Fitting an antibody to a helical site on a putative quinol monooxygenase

The site poses a problem of mixed chemistry. On these helices of a putative quinol monooxygenase from Cupriavidus, arginines and histidines lie among acidic and nonpolar side chains, so an antibody Fv must accommodate both signs of charge while covering hydrophobic surface. All structures and binding effects here are computed estimates that only experiment could confirm.

Target sequence: MHAVVVTIEVLPEKRNAFRDAILTNAAQSLAIEPGCFTFDVLESPTEPAFLLYEIYRDAAAFKDHLAMRHFHDFDRATSAWLVSKKVAEYGRLESERLESKP

Starting Fv: VH: QVQLQQPGAELVKPGASVKLSCKASGYDFAENWMHWVKQRPGHGLEWIGEILPSDDYINYNEKIQKKATLTADKSSSTAFMQLSSLTSEDSAVYYCARSNIITGMDVWGAGTTVTVSS VL: DILLTQSPAILSVSPGERVSFSCRASQSISKALHWYQQRTNGSPRLLIKYTNELLSGIPSRFSGSGSGTDFTLSINSVESEDIANYYCQQVYKLLITFGSGTKLEIK

A model of the two together, with the target as the first chain:
Amino acid sequence: MHAVVVTIEVLPEKRNAFRDAILTNAAQSLAIEPGCFTFDVLESPTEPAFLLYEIYRDAAAFKDHLAMRHFHDFDRATSAWLVSKKVAEYGRLESERLESKP
Amino acid sequence: QVQLQQPGAELVKPGASVKLSCKASGYDFAENWMHWVKQRPGHGLEWIGEILPSDDYINYNEKIQKKATLTADKSSSTAFMQLSSLTSEDSAVYYCARSNIITGMDVWGAGTTVTVSS
Amino acid sequence: DILLTQSPAILSVSPGERVSFSCRASQSISKALHWYQQRTNGSPRLLIKYTNELLSGIPSRFSGSGSGTDFTLSINSVESEDIANYYCQQVYKLLITFGSGTKLEIK
């Protein structure tokens, strides 16, 4: 599986608007994209900052995500609100010590 | 309330240009997409393109012959579409429509009827 | 590009009947399909977003279903005010396209 970690810092006055926009984009990604398996949105308790943890079937599925109309609309609507954005891509490794709880 | 105001009609000569207006009120004009849609008599809807007024970001329908130039004036909350080199095939109703990140085109203008005649 | 085919071009029904409008996409668009109503001399009106989410103020007799390539708009009891053209629209990729439309007539 293909993991994407995005760290974002926004203008303080845009924090609430960005939260709403990113939650909408997350829900749309999960609902529309068959190759998007996880889209977790984490928000800093102290800074106007967010961490996105996204899991895709593969790198091609992430490329498909970037080509979606809903991502485009989100990206353009929020681009002026960003102070910083960093995108990092990983291969997700599975732990064999991970056991299901009874 | 949320409204998009368009002139009712434009009569133009072949080969001329026309600039259609769409005045928005009741919402944040700069932060919402403005679309333009063509409808010839007896035909369906054809998407021409869109503009985001906050940064003048524009997408045109690449599958049709380019006739349109989209602009926006944030100070007057007005979107414009200039149609150039008009022919009889450009005679149509032209709608503007607003969208946002969670909906489709949820607000439409009444449309401007463009008639190209000799 | 993504083509939307609506059939039939004309539906003719009696008042109170159930009617269904078909929209077929040339490739999978998941649930990224909207439905519009356009009455004679009127502007298009958004009825349903994302396949099945009815907009506020739209009568509950309208519903939508489908996924992938096959989508349906339904009216469970047609009223005279429902005489209109109905269009589907895909918003899956950046290029927006509309279906050819289906005209609803009342006998």

Numbering runs sequentially along each chain, not by an antibody scheme. Binder residues are marked VH or VL, and unmarked residues belong to the target. Each variant is built on, and compared with, the best design so far, the incumbent.

Variant 1, VH p.Glu50Trp/VL p.Leu94Trp, is expected to be a much weaker binder. In the incumbent, VH Glu50 in CDR-H2 forms a salt bridge with Arg69, while VL Leu94 in CDR-L3 hydrogen-bonds to that arginine through its backbone and rests against His72. The variant finds no reliable pose. Lost charge pairing and crowding by the indoles are both plausible causes.

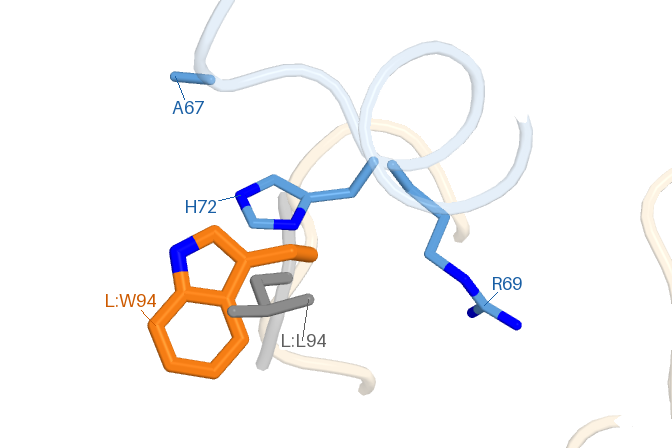
VL p.Leu94Trp beside Ala67, Arg69 and His72, with the old side chain gray, the new one orange and target residues blue. Each close-up shows one of several predicted models, with close polar atoms joined by dashes; a bond that most other predictions lack is treated as absent in the text.

Variant 2, VH p.Ile101Asn/VL p.Tyr92Trp, underperforms badly in silico. At VH 101 in CDR-H3, asparagine keeps the backbone hydrogen bond to Gln28 and the contact with Asp73, but gives up Ala21. VL Trp92 in CDR-L3 retains Met68 and the backbone pairing with Arg69, but leaves Ile32. VH Trp33 also loses His72. Reduced nonpolar contact may explain the drop, though the mutations cannot be separated.

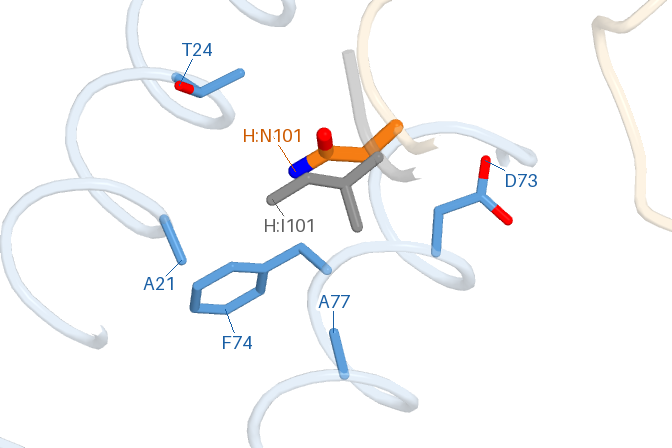
VH p.Ile101Asn with Ala21, Thr24, Asp73, Phe74 and Ala77.

Variant 3, VH p.Asp55Thr/p.Tyr57Leu, is predicted to diminish binding sharply. These CDR-H2 residues normally share Arg76: VH Asp55 supplies a salt bridge, and VH Tyr57 lies against it and His72. Without the carboxylate and the ring, both natural partners for a guanidinium group, no dependable pose emerges.

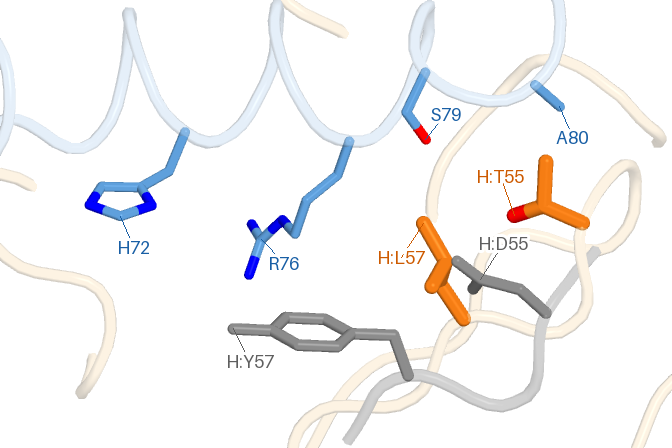
VH p.Asp55Thr/p.Tyr57Leu with His72, Arg76 and Ser79.

Variant 4, VL p.Ile96Lys, is expected to be a far weaker binder. The CDR-L3 isoleucine sits against Arg69, and lysine here leaves the complex without a credible pose. Placing a positive charge beside the arginine is the likely problem.

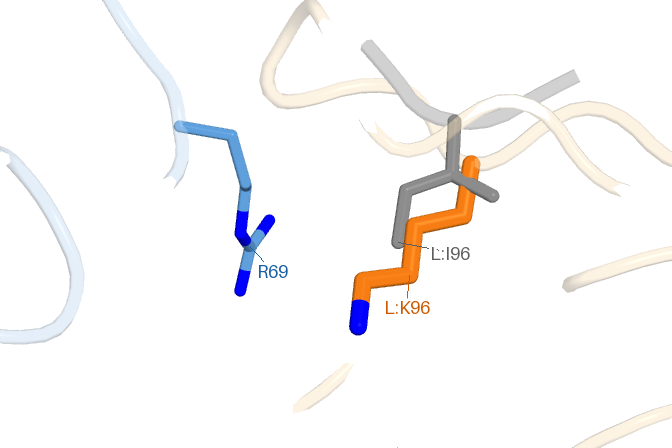
VL p.Ile96Lys next to Arg69.

With variant 5, VH p.Ile102Thr/VL p.Ser30Arg, predicted binding falls steeply. VH Ile102 in CDR-H3 only grazes Thr24, whereas VL Ser30 in CDR-L1 touches Ile32 and hydrogen-bonds to its backbone. No trustworthy pose remains. A long, charged arginine may fit poorly in the serine's place, but it is not tested alone.

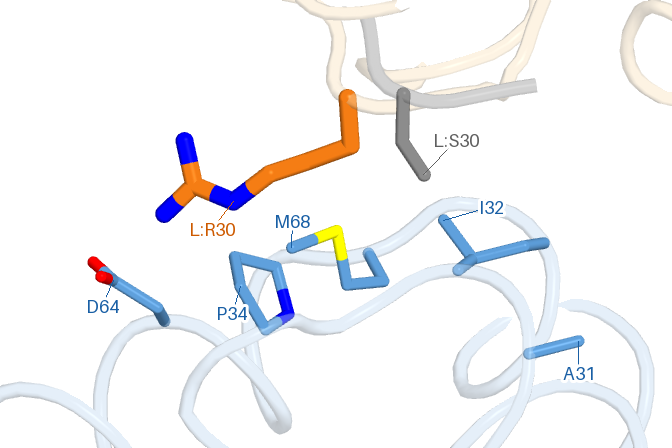
VL p.Ser30Arg near Ala31, Ile32, Pro34, Asp64 and Met68.

Variant 6, VH p.Glu50Tyr/VL p.Tyr92Glu, underperforms by a wide margin in silico. It removes the charge partner of Arg69 and puts a carboxylate where a ring covered Ile32 and Met68. Either mismatch could explain why the pose becomes uncertain.

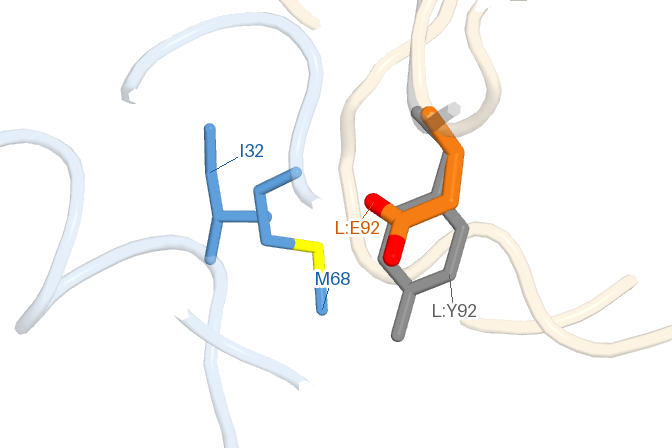
VL p.Tyr92Glu, laid onto the incumbent's pose, with Ile32 and Met68.

Variant 7, VH p.Trp33Phe/VL p.Val91Ala, is predicted to boost binding. In CDR-H1, tryptophan contacts His72 and Arg76 and hydrogen-bonds to Asp73; phenylalanine forgoes that bond and lies against Asp73 and Arg76. VL 91 in CDR-L3 merely brushes Arg69 either way. Elsewhere, VH Glu31 gains a salt bridge to Lys14 and a hydrogen bond to Trp81, and VH Asp55 bonds to Ser79. The smaller side chains may let the Fv settle more favorably. Both mutations enter the incumbent.

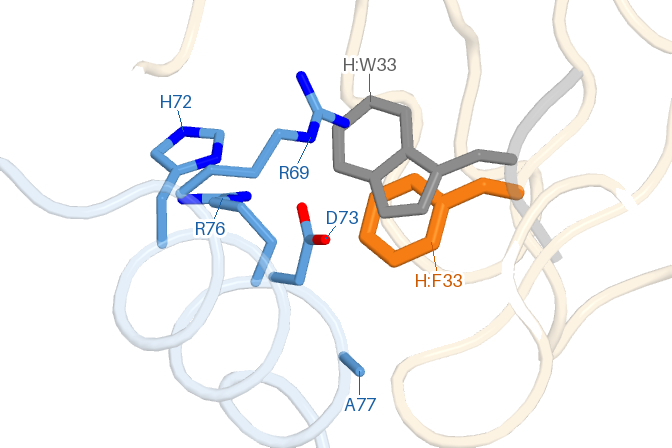
VH p.Trp33Phe among Arg69, His72, Asp73, Arg76 and Ala77.

Variant 8, VL p.Tyr92Trp/p.Leu94Asn, is expected to be a weaker binder. VL Asn94 adds hydrogen bonds to Arg69 and His72, but VL Trp92 again misses Ile32. The bonds from VH Glu31 to Trp81 and from VL Tyr50 to Gln28 also vanish. The new polar contacts apparently fail to repay these losses.

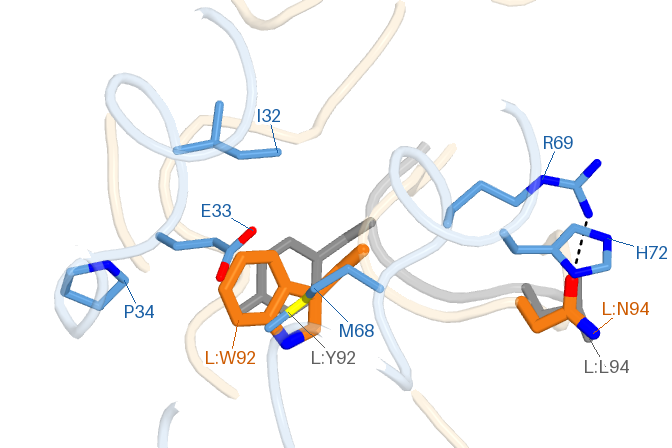
VL p.Tyr92Trp/p.Leu94Asn with Ile32, Met68, Arg69 and His72.

Variant 9, VH p.Leu52Ile/VL p.Leu94Ile, outperforms the incumbent in silico. VH Ile52 in CDR-H2 meets Arg76 as leucine did, while VL Ile94 keeps the earlier contacts and adds Ala67. VH Glu50 gains a hydrogen bond to His72, and VH Ile101 loses its backbone bond to Gln28. Moving the side-chain branch may refine the fit without changing polarity. Both mutations are carried forward.

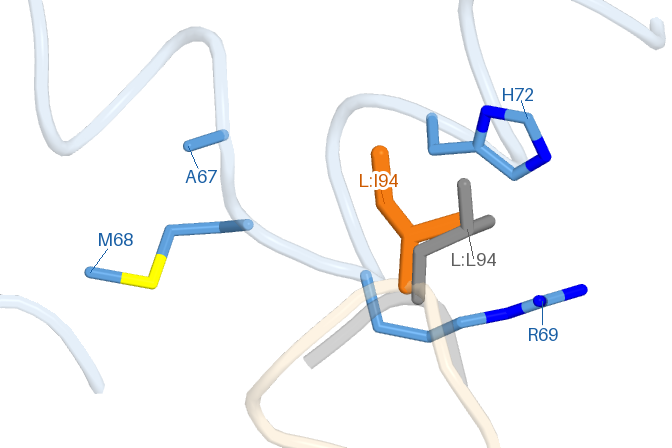
VL p.Leu94Ile with Ala67, Met68, Arg69 and His72.

Variant 10, VL p.Tyr92Leu/p.Ile94Leu, is predicted to diminish binding. Both backbone links to Arg69 survive, but VL Leu92 holds Met68 without Ile32, and VL Leu94 trades Ala67 for contact with Arg69. Like tryptophan, leucine seems unable to span the patch that tyrosine covers.

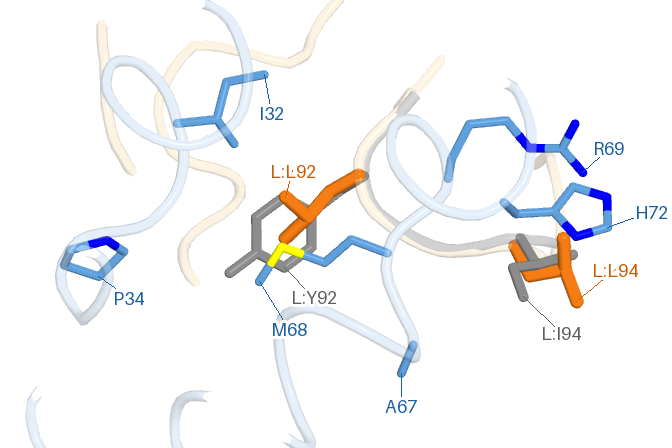
VL p.Tyr92Leu/p.Ile94Leu with Ile32, Ala67, Met68, Arg69 and His72.

Variant 11, VH p.Ser99Phe, is expected to be a stronger binder. The CDR-H3 serine makes no persistent target contact, whereas phenylalanine reaches Asp73, and VL Tyr50 in CDR-L2 now also leans on Gln28. The ring probably fills unused space at the interface. This variant becomes the incumbent.

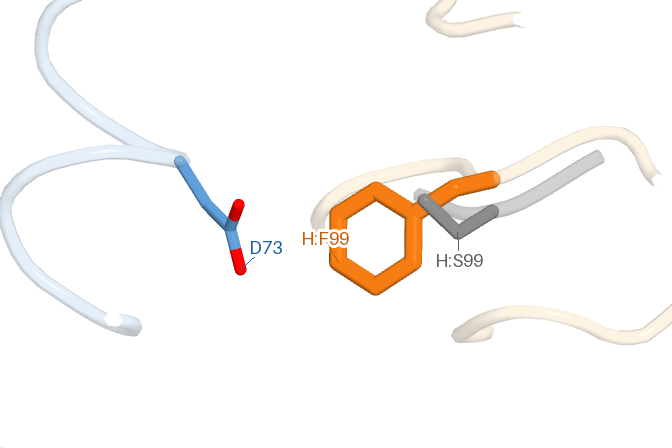
VH p.Ser99Phe beside Asp73.

Variant 12, VH p.Glu50Leu, underperforms severely in silico. Leucine hardly reaches Arg69 and can make neither the salt bridge nor the hydrogen bond to His72. VL Ile94 shifts from Ala67 to Arg69, and VH Asp55 releases Ser79. This single mutation suggests that the glutamate's interactions far outweigh any repulsion from nearby Asp73.

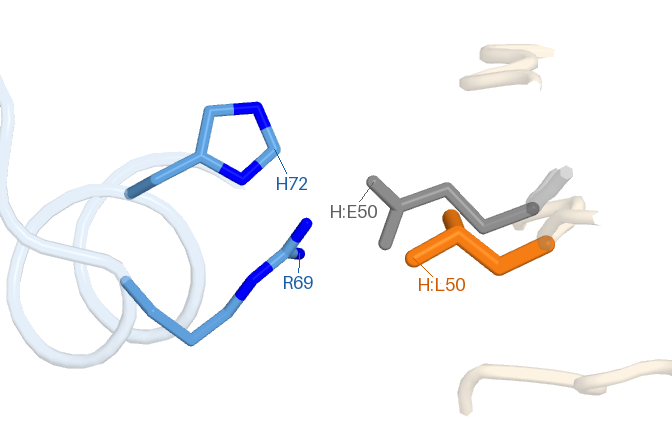
VH p.Glu50Leu with Arg69 and His72.

For variant 13, VH p.Phe33Trp/p.Ile102Asn, the prediction is weaker binding. VH Trp33 contacts Asp73, Arg76 and Ala77, just as phenylalanine does. VH Ile102 rests on Asp20 in the incumbent, but asparagine finds no lasting partner. VH Ile101 also leaves Ala21, and VL Tyr50 loses its bond to Gln28. A looser CDR-H3 is one possible cause, although the larger ring may contribute.

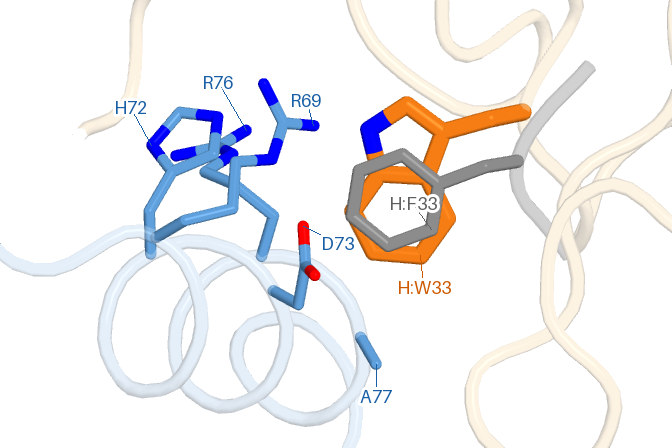
VH p.Phe33Trp with Arg69, His72, Asp73, Arg76 and Ala77.

Variant 14, VL p.Ile94Leu, performs about the same in silico, and the incumbent stands. Leucine keeps His72 and the backbone bond to Arg69 but drops Ala67. VL Lys93 picks up Ala67 and Met68, and VH Glu31 meets Trp81, while the hydrogen bonds from VH Glu50 to His72 and VL Tyr50 to Gln28 disappear. The near tie suggests that variant 10 suffers mainly from VL Leu92, and that variant 9 may owe more to VH Ile52, although the backgrounds differ.

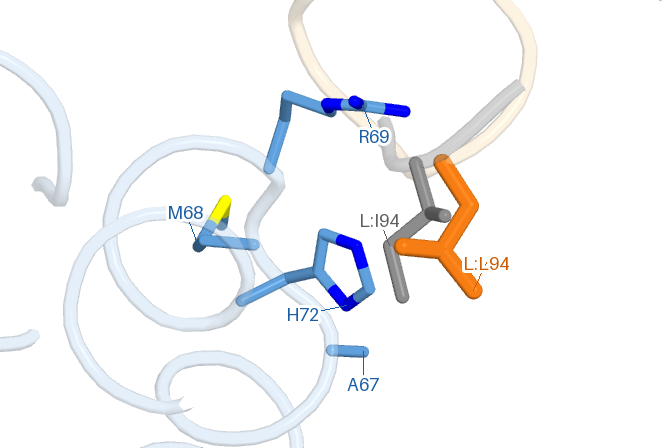
VL p.Ile94Leu with Ala67, Met68, Arg69 and His72.

Variant 15, VH p.Glu50Lys/VL p.Ala91Tyr, is predicted to diminish binding greatly. Lysine reverses the charge facing Arg69, and tyrosine adds bulk where alanine only skims Arg69 and His70. No convincing pose results. Any attraction between the lysine and Asp73 appears insufficient to rescue the pair.

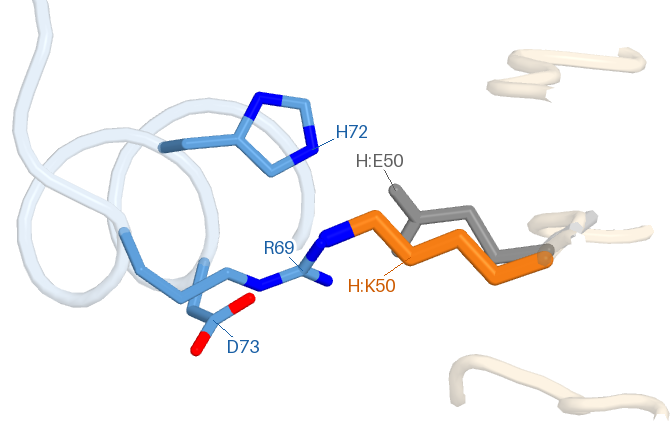
VH p.Glu50Lys, laid onto the incumbent's pose, with Arg69, His72 and Asp73.

Variant 16, VH p.Phe33Tyr/VL p.Ser30Phe, is expected to be a weaker binder. VH Tyr33 keeps the ring contacts and adds hydrogen bonds to the backbone of His72 and Asp73. VL Phe30 touches Ile32 and Pro34 but cannot make the serine's hydrogen bond. VL Tyr92 loses Ile32, VL Ile94 loses Ala67, and VL Tyr50 no longer bonds to Gln28. The losses cluster on VL, hinting that the bulky phenylalanine unsettles that side.

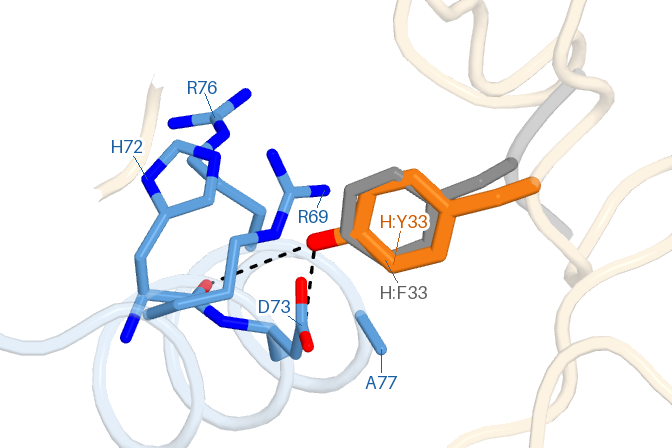
VH p.Phe33Tyr with Arg69, His72, Asp73, Arg76 and Ala77.

Variant 17, VH p.Phe99Thr, underperforms in silico. Threonine, like the original serine, has no stable target contact, so the contact with Asp73 goes. VH Glu31 gains Trp81 and VH Phe33 gains His72, apparently without compensating. This supports the inference that the position needs reach.

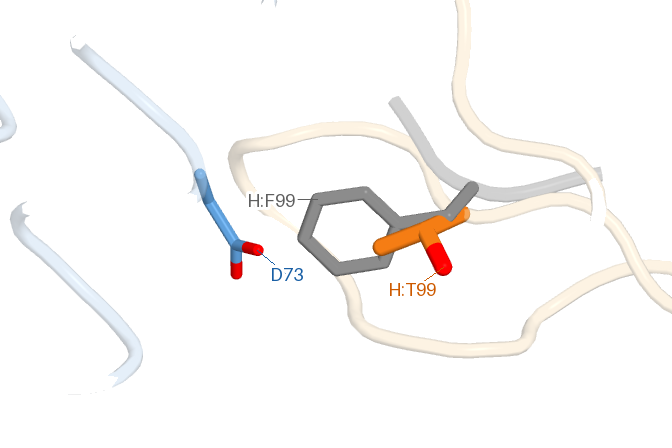
VH p.Phe99Thr beside Asp73.

The best design overall is variant 11, carrying VH p.Trp33Phe/p.Leu52Ile/p.Ser99Phe and VL p.Val91Ala/p.Leu94Ile. It is expected to be a much stronger binder than the starting Fv, and its interface is modelled with confidence.

Final Fv: VH: QVQLQQPGAELVKPGASVKLSCKASGYDFAENFMHWVKQRPGHGLEWIGEIIPSDDYINYNEKIQKKATLTADKSSSTAFMQLSSLTSEDSAVYYCARFNIITGMDVWGAGTTVTVSS VL: DILLTQSPAILSVSPGERVSFSCRASQSISKALHWYQQRTNGSPRLLIKYTNELLSGIPSRFSGSGSGTDFTLSINSVESEDIANYYCQQAYKILITFGSGTKLEIK

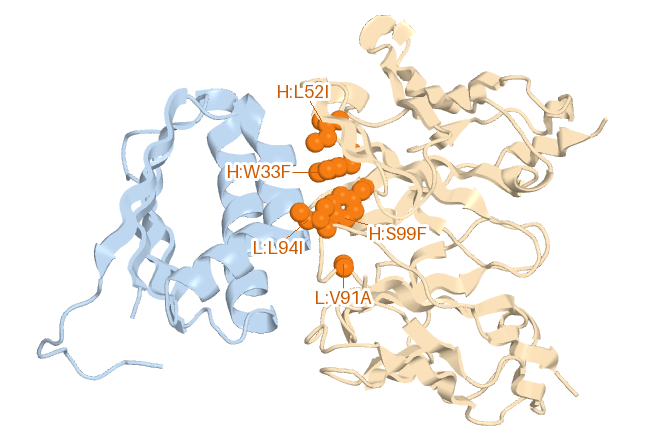
The whole final complex, with the target pale blue, the binder pale orange and side chains that differ from the start as orange spheres.

The predictions favor acidic partners for the target's basic residues. VH Glu50 facing Arg69 is the clearest case, with VL Ile96 providing nonpolar contact alongside. VH Asp55 pairs with Arg76, flanked by VH Ile52 and the ring of VH Tyr57, and VH Glu31 pairs with Lys14. Around Asp73, the favored residues are phenylalanines at VH 33 and VH 99, with isoleucines at VH 101 and VH 102 extending to Ala21 and Asp20.

On VL, the predictions favor Tyr92 spanning Ile32 and Met68, a small hydrogen-bonding residue at position 30, alanine at 91, and isoleucine or leucine at 94, though several of these preferences rest on paired mutations. They argue against removing the carboxylate at VH 50, placing positive charge beside Arg69, shrinking VH 99, or adding hydrogen bonds at the expense of nonpolar fit around Ile32.